The target was a bacterial ferritin-like diiron domain-containing protein: MSKYAGTETEENLKKAFAGESQARNKYTYFASAARKNGFVQIANIFEETANQEKEHAKMWFKELLGIGTLEENLTDAAQGENI

The starting design was a 94-residue minibinder: MSLKEIAKEALDILFDLMEIKAKADFELIREVYGKDDEEEGEKIEAEEAEIIERLKSERELLKDFIENLDDDQLKRLIKLLKEAIEALEEIIYN

The two are predicted to dock like this:
Amino acid sequence: MSKYAGTETEENLKKAFAGESQARNKYTYFASAARKNGFVQIANIFEETANQEKEHAKMWFKELLGIGTLEENLTDAAQGENI
Amino acid sequence: MSLKEIAKEALDILFDLMEIKAKADFELIREVYGKDDEEEGEKIEAEEAEIIERLKSERELLKDFIENLDDDQLKRLIKLLKEAIEALEEIIYN
């Protein structure tokens, strides 16, 4: 259980996780669109920004769950399917 | 307004929004990690400043890039920038 359970901070972290996850995905889409149009420099900026948002979202996810190293182990086990 | 001027204005709007989003993100980072730890707070401020300064410098480099585009490229770029602006406004203000 997160150490922030039931607090205003938990609510703020949930909002941040959702918003930054959405922002990261949208920046990735804009990076792809920019590359398809030949705007490589702009695509690189969108991709860098997407990575920044991804790292922040990861920070909030870990704080919300309080499961850093355990999350890594559980994620690896859950994603053991072949593609 | 020329297509180049329109593209540069859209670029400025987009990058202003990107700075606003970054500052909001770092406000929470400071609250969670920096409010009771002066050393960590200083690192967070330095990271934020680096990101903001990079956005400011990249925006100016992209204006030079825009000067070299033809009308078809400018129309495609303007469409892309407008879509990014709308998406980012939705994230920041909703």

The site was largely helical. It mixed hydrophobic target residues (Tyr27, Phe30, Phe39, Ile45, Met59, Trp60) with acidic ones (Glu20, Glu48, Glu53, Glu63), and three binder helices lay against it. All structures and changes in binding came from prediction, not experiment. Each mutant of the binder was compared with the parent sequence, meaning the best design up to that point.

The first mutant had isoleucine in place of Gln73 and phenylalanine in place of Leu88, and was a poorer predicted binder. On helix 3, Ile73 gained packing against target Phe39, while Phe88 met target Tyr27 as leucine had. However, binder Arg76 and Leu77 lost packing against target Asn37 and Ile42, respectively. Neither substitution could be blamed alone.

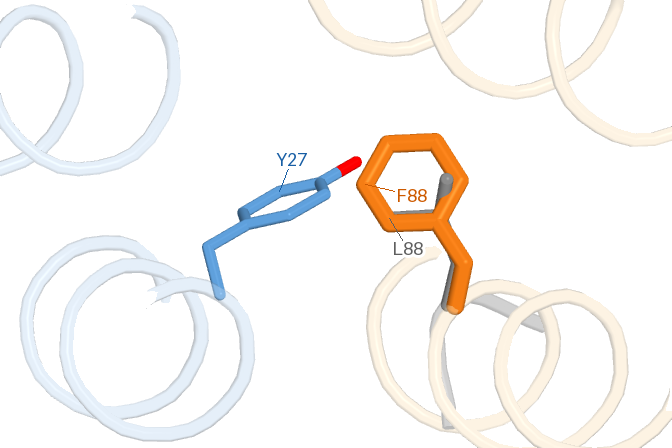
Phenylalanine in place of Leu88 beside target Tyr27, with the old side chain gray, the new one orange and target residues blue. Here and below, any dashes link polar atoms that lie close in one sampled model; the text counts only contacts that most of the models share.

Lysine in place of Tyr33, on helix 1, underperformed in silico. The tyrosine had lain against target Met59, Trp60 and Glu63, hydrogen bonding to the glutamate. Lysine kept Met59 and formed a salt bridge with Glu63 but lost Trp60, suggesting that the charge pair did not repay the lost ring.

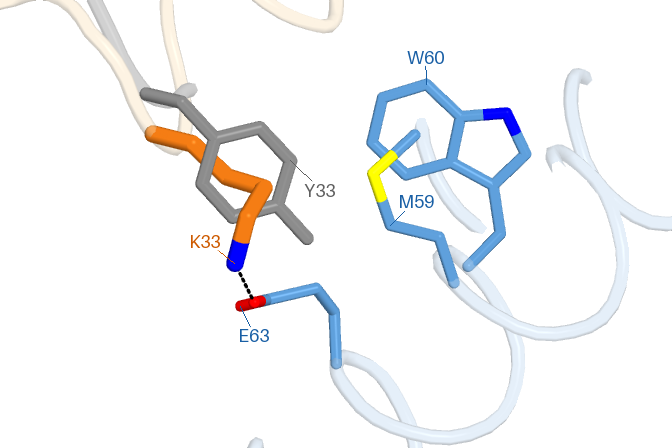
Lysine in place of Tyr33, with target Met59, Trp60 and Glu63.

With phenylalanine in place of Arg54 and glycine in place of Ala84, the design ranked worse. On helix 2, Phe54 exchanged a salt bridge to target Glu48 for added packing against Ile45. On helix 3, Gly84 only grazed target Phe30, where alanine's methyl group had rested. Either loss could have mattered.

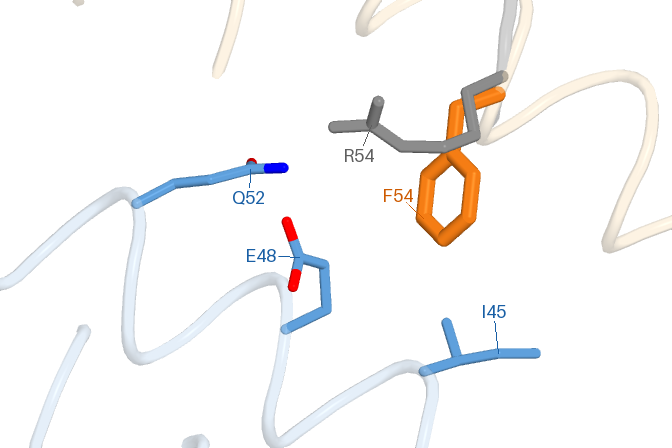
Phenylalanine in place of Arg54, with target Ile45, Glu48 and Gln52.

A mutant with phenylalanine in place of Asp25 and glutamine in place of Leu62 scored above the parent sequence and replaced it. On helix 1, Asp25 had held its negative charge near target Glu20 and Glu53, whereas Phe25 nestled against target His56, Met59 and Trp60. Trading repulsion for hydrophobic contact plausibly helped. So might Gln62 on helix 2, which hydrogen bonded to target Gln41 while retaining Ile42 and Ile45.

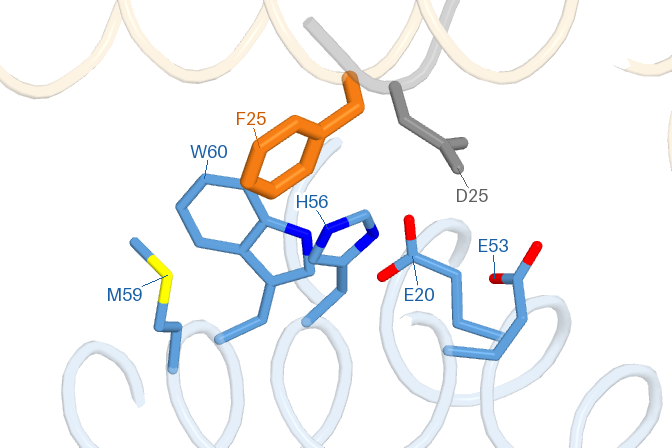
Phenylalanine in place of Asp25, with target Glu20, Glu53, His56, Met59 and Trp60.

Tyrosine in place of Met18, with leucine in place of Ala84, gave a far poorer predicted binder. Both larger side chains reached target Tyr27, but other packing disappeared, including binder Leu14 against target Phe46. Added bulk on helices 1 and 3 may have disturbed a close fit.

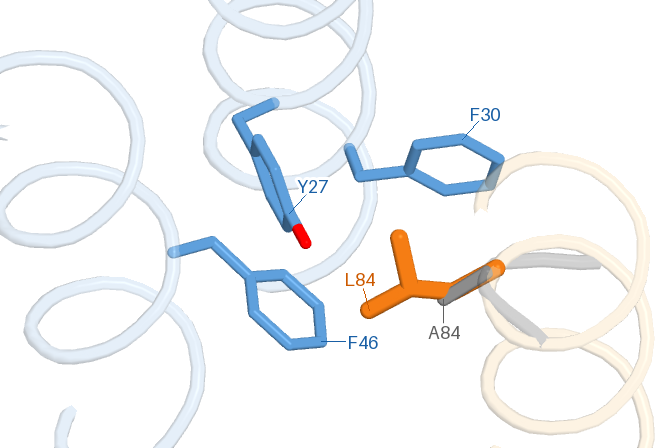
Leucine in place of Ala84, with target Tyr27, Phe30 and Phe46 and the old binder overlaid on the new pose.

The mutant with tyrosine in place of Lys21 and asparagine in place of Tyr33 ranked worse. On helix 1, Tyr21 replaced salt bridges to target Glu20 and Glu53 with packing and a hydrogen bond to the Glu20 backbone. The shorter Asn33 touched target Leu70 but gave up Met59 and Glu63.

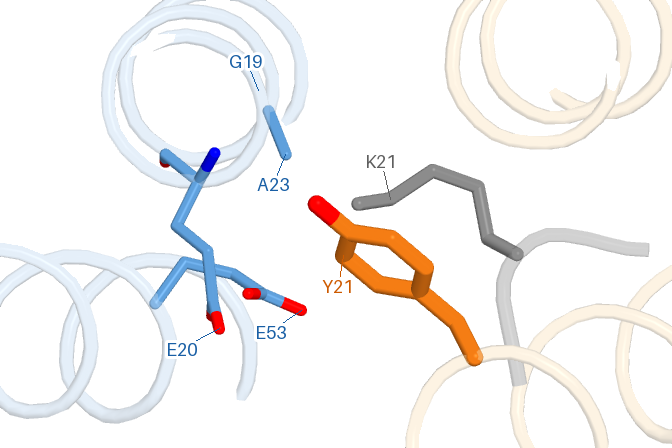
Tyrosine in place of Lys21, with target Glu20 and Glu53.

Aspartate in place of Arg76, with asparagine in place of Glu83, scored about level with the parent sequence. On helix 3, Asp76 lost the hydrogen bond to target Asn37 but kept Phe39, while Asn83 settled against target Phe30. That bond seemed either dispensable or compensated.

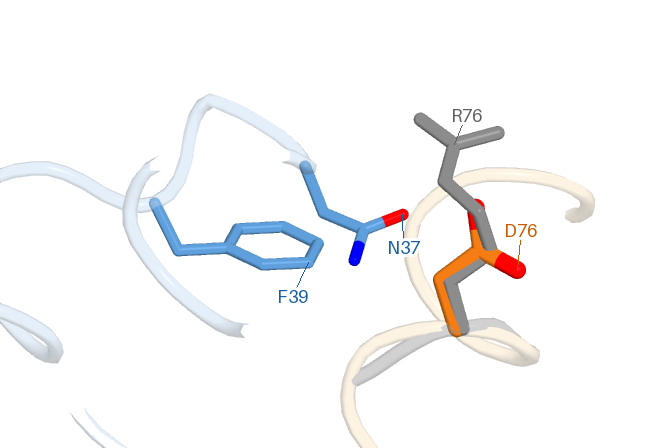
Aspartate in place of Arg76, with target Asn37 and Phe39.

With tyrosine in place of Phe15 and phenylalanine in place of Leu28, the design scored far below the parent sequence. Tyr15 still met target Ile45, and Phe28 added target Ala16 to leucine's contacts. Farther along helix 1, however, binder Glu31 lost its hydrogen bonds to target Thr9 and Asn12, perhaps displaced by the extra bulk.

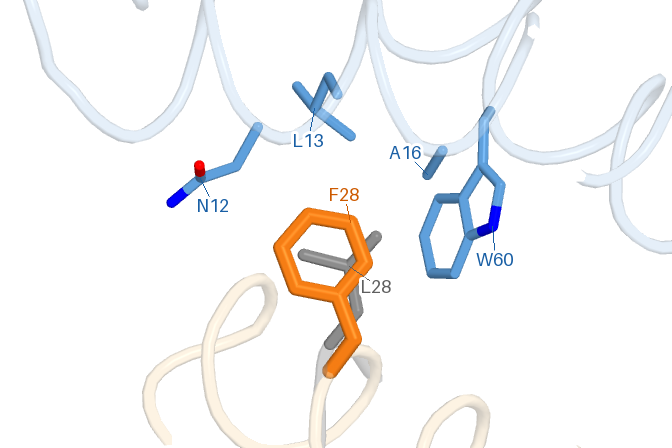
Phenylalanine in place of Leu28, with target Asn12, Leu13, Ala16 and Trp60.

Methionine in place of Phe15 made a poorer predicted binder. The ring had rested on target Ile45, whereas methionine found no stable partner. A flexible hydrophobic chain apparently could not stand in for a broad, rigid one.

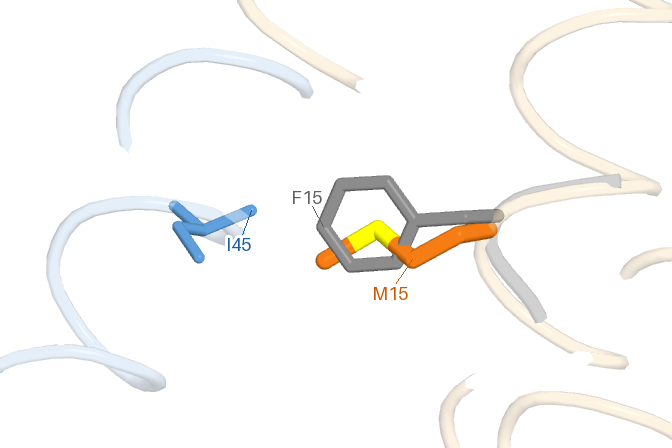
Methionine in place of Phe15, with target Ile45.

Lysine in place of Tyr33, now with tyrosine in place of Glu58, left the ranking about unchanged. Lys33 again paired with target Glu63, and binder Glu31 lost its hydrogen bonds. On helix 2, Tyr58 kept target Ile45 and added packing and a hydrogen bond to Glu48. Since Lys33 alone had ranked worse earlier, Tyr58 may have offset a cost.

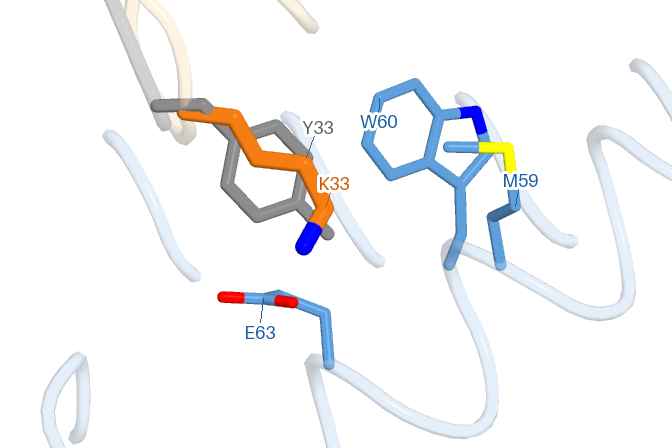
Lysine in place of Tyr33, with target Met59, Trp60 and Glu63.

Tyrosine in place of Phe25 performed much like the parent sequence in silico. Either ring lay against target His56, Met59 and Trp60, and the hydroxyl gained no hydrogen bond to the target. The ring itself appeared to be what counted.

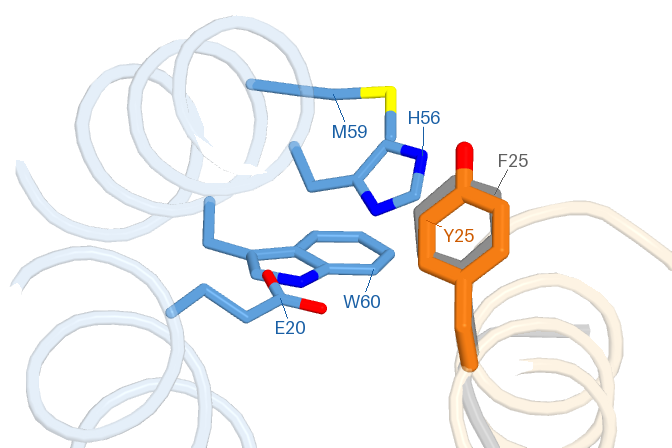
Tyrosine in place of Phe25, with target Glu20, His56, Met59 and Trp60.

Aspartate in place of Phe25, with leucine in place of Ile29, ranked worse. Leu29 added contact with target His56, but position 25 lost its aromatic packing and again brought negative charge near target Glu20 and Glu53. This supported the case for a ring there without isolating it.

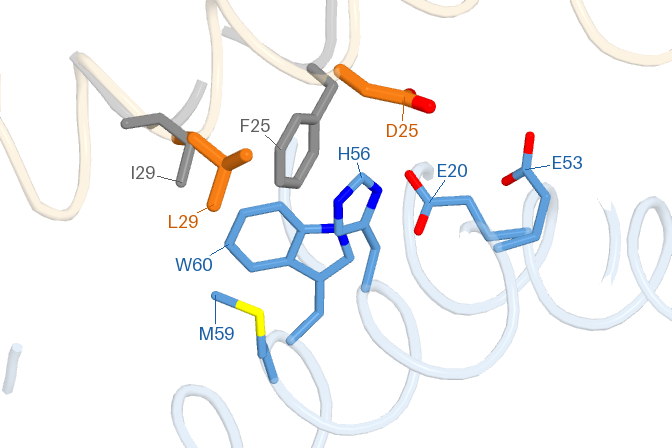
Aspartate in place of Phe25 and leucine in place of Ile29, with target Glu20, Glu53, His56, Met59 and Trp60.

A mutant with alanine in place of Arg54 and tyrosine in place of Glu90 was a comparable predicted binder. Arg54 had only brushed target Glu48 in this parent sequence, so there was probably little to lose. On helix 3, Tyr90 traded a salt bridge with target Lys26 for packing against target Gln22.

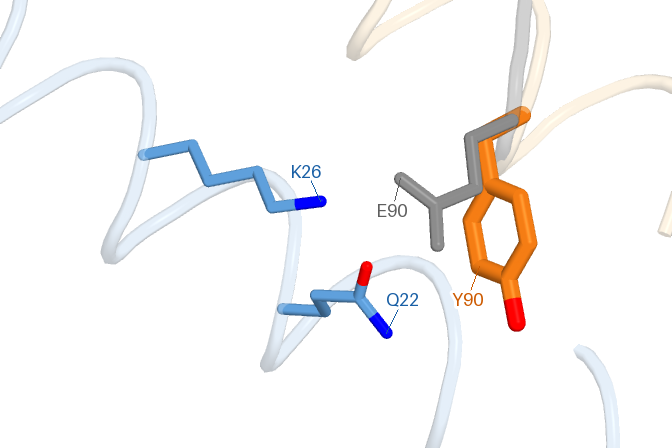
Tyrosine in place of Glu90, with target Gln22 and Lys26.

On its own, tyrosine in place of Lys21 scored below the parent sequence. The ring touched target Glu20 and Glu53 and hydrogen bonded to Glu20, but both salt bridges were gone. A bulky aromatic seemed a poor exchange for lysine beside these acids.

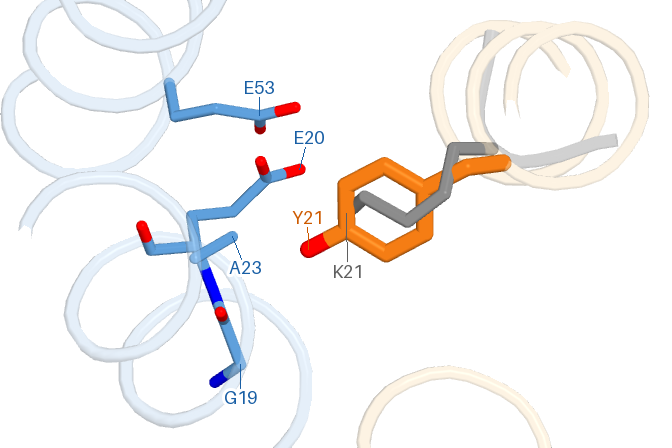
Tyrosine in place of Lys21, with target Gly19, Glu20, Ala23 and Glu53.

Glycine in place of Ala87 outperformed the parent sequence in silico and was carried forward. Alanine had touched target Phe30, whereas the glycine backbone hydrogen bonded to target Lys26. Binder Leu80 and Ile91 also gained target Ala33 and Lys26, respectively, though Leu80 lost target Phe46. Glycine usually destabilizes helices, but removing the methyl group may have let helix 3 seat better.

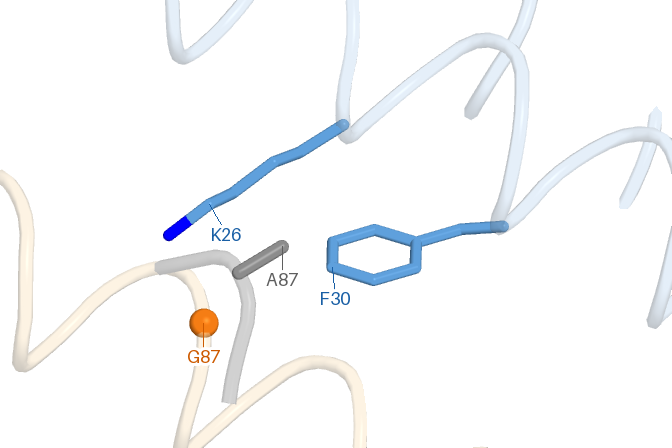
Glycine in place of Ala87, with target Lys26 and Phe30.

Methionine in place of Gln62, with valine in place of Leu69, ranked about the same. Met62 lay against target Gln41 instead of hydrogen bonding to it, and Val69, in a binder loop, no longer reached target Phe39. Neither lost contact appeared essential.

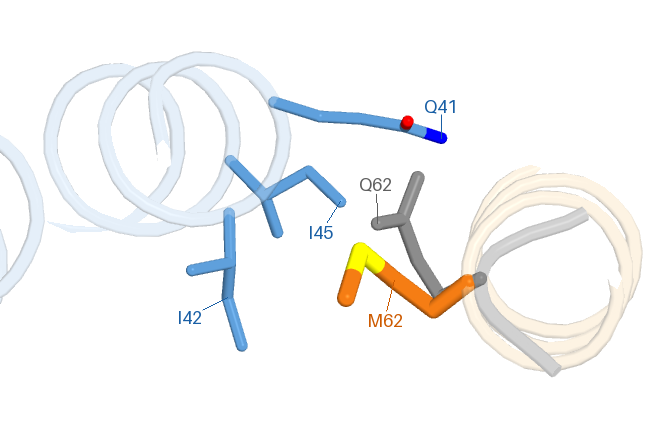
Methionine in place of Gln62, with target Gln41, Ile42 and Ile45.

Methionine in place of Lys21, with tyrosine in place of Glu58, gave a better predicted binder, which became the parent sequence. Met21 gave up a salt bridge to target Glu53 and made only glancing contacts. Tyr58 again lay across target Ile45 and Glu48, hydrogen bonding to the latter, which also gained a salt bridge from binder Arg54. Binder Met18 and Leu88 picked up target Tyr27 and Phe30, respectively. Replacing an acid near target Glu48 was a plausible benefit, but neither substitution was tested alone.

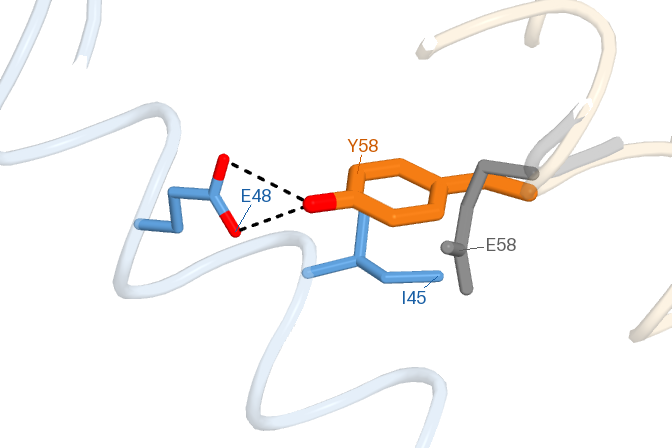
Tyrosine in place of Glu58, with target Ile45 and Glu48.

With arginine in place of Glu31 and phenylalanine in place of Leu88, the mutant ranked far worse. Arg31 lost the hydrogen bonds to target Thr9 and Asn12, and binder Leu28 and Val32 came away from target Leu13. Phe88 added contact with target Lys26, yet both mutants carrying it had underperformed, so the cost could not be assigned to Arg31 alone.

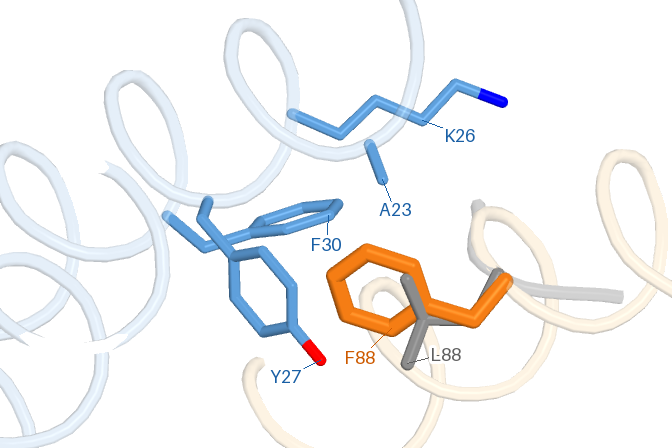
Phenylalanine in place of Leu88, with target Ala23, Lys26, Tyr27 and Phe30.

The best design overall carried Met21, Phe25, Tyr58, Gln62 and Gly87, and was a far better predicted binder than the start: MSLKEIAKEALDILFDLMEIMAKAFFELIREVYGKDDEEEGEKIEAEEAEIIERLKSYRELQKDFIENLDDDQLKRLIKLLKEAIEGLEEIIYN

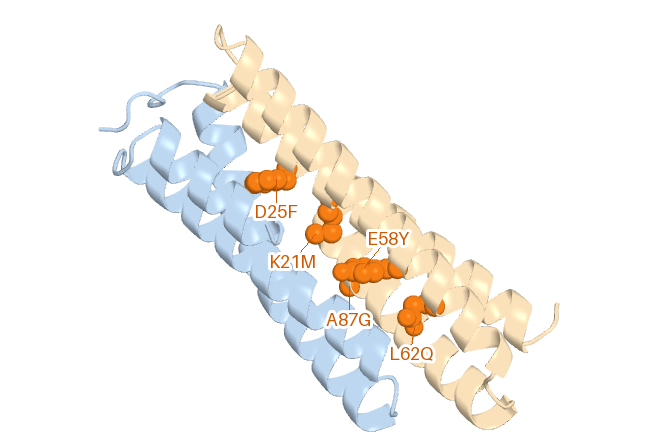
The final complex, with the target pale blue, the binder pale orange and side chains that differ from the start as orange spheres.

On helix 1, the predictions favored an aromatic ring at position 25 against target His56, Met59 and Trp60. They also favored keeping Phe15 on target Ile45, Leu28 on target Leu13 and Trp60, Glu31 bonded to target Thr9 and Asn12, and Tyr33 beside target Glu63. On helix 2, the preferred design had tyrosine at 58 across target Ile45 and Glu48, introduced together with methionine at 21, while position 62 accepted glutamine or methionine. Helix 3 did best with small residues near target Lys26 and Phe30: alanine at 84 and glycine at 87.

The predictions disfavored an acid at binder position 25, tyrosine at 21, methionine at 15 and loss of the ring at 33. Larger side chains at 18, 28, 84 and 88, and arginine at 31, appeared in the steepest declines, although always in paired substitutions. In those mutants, extra bulk gained local contacts while others across the interface were lost.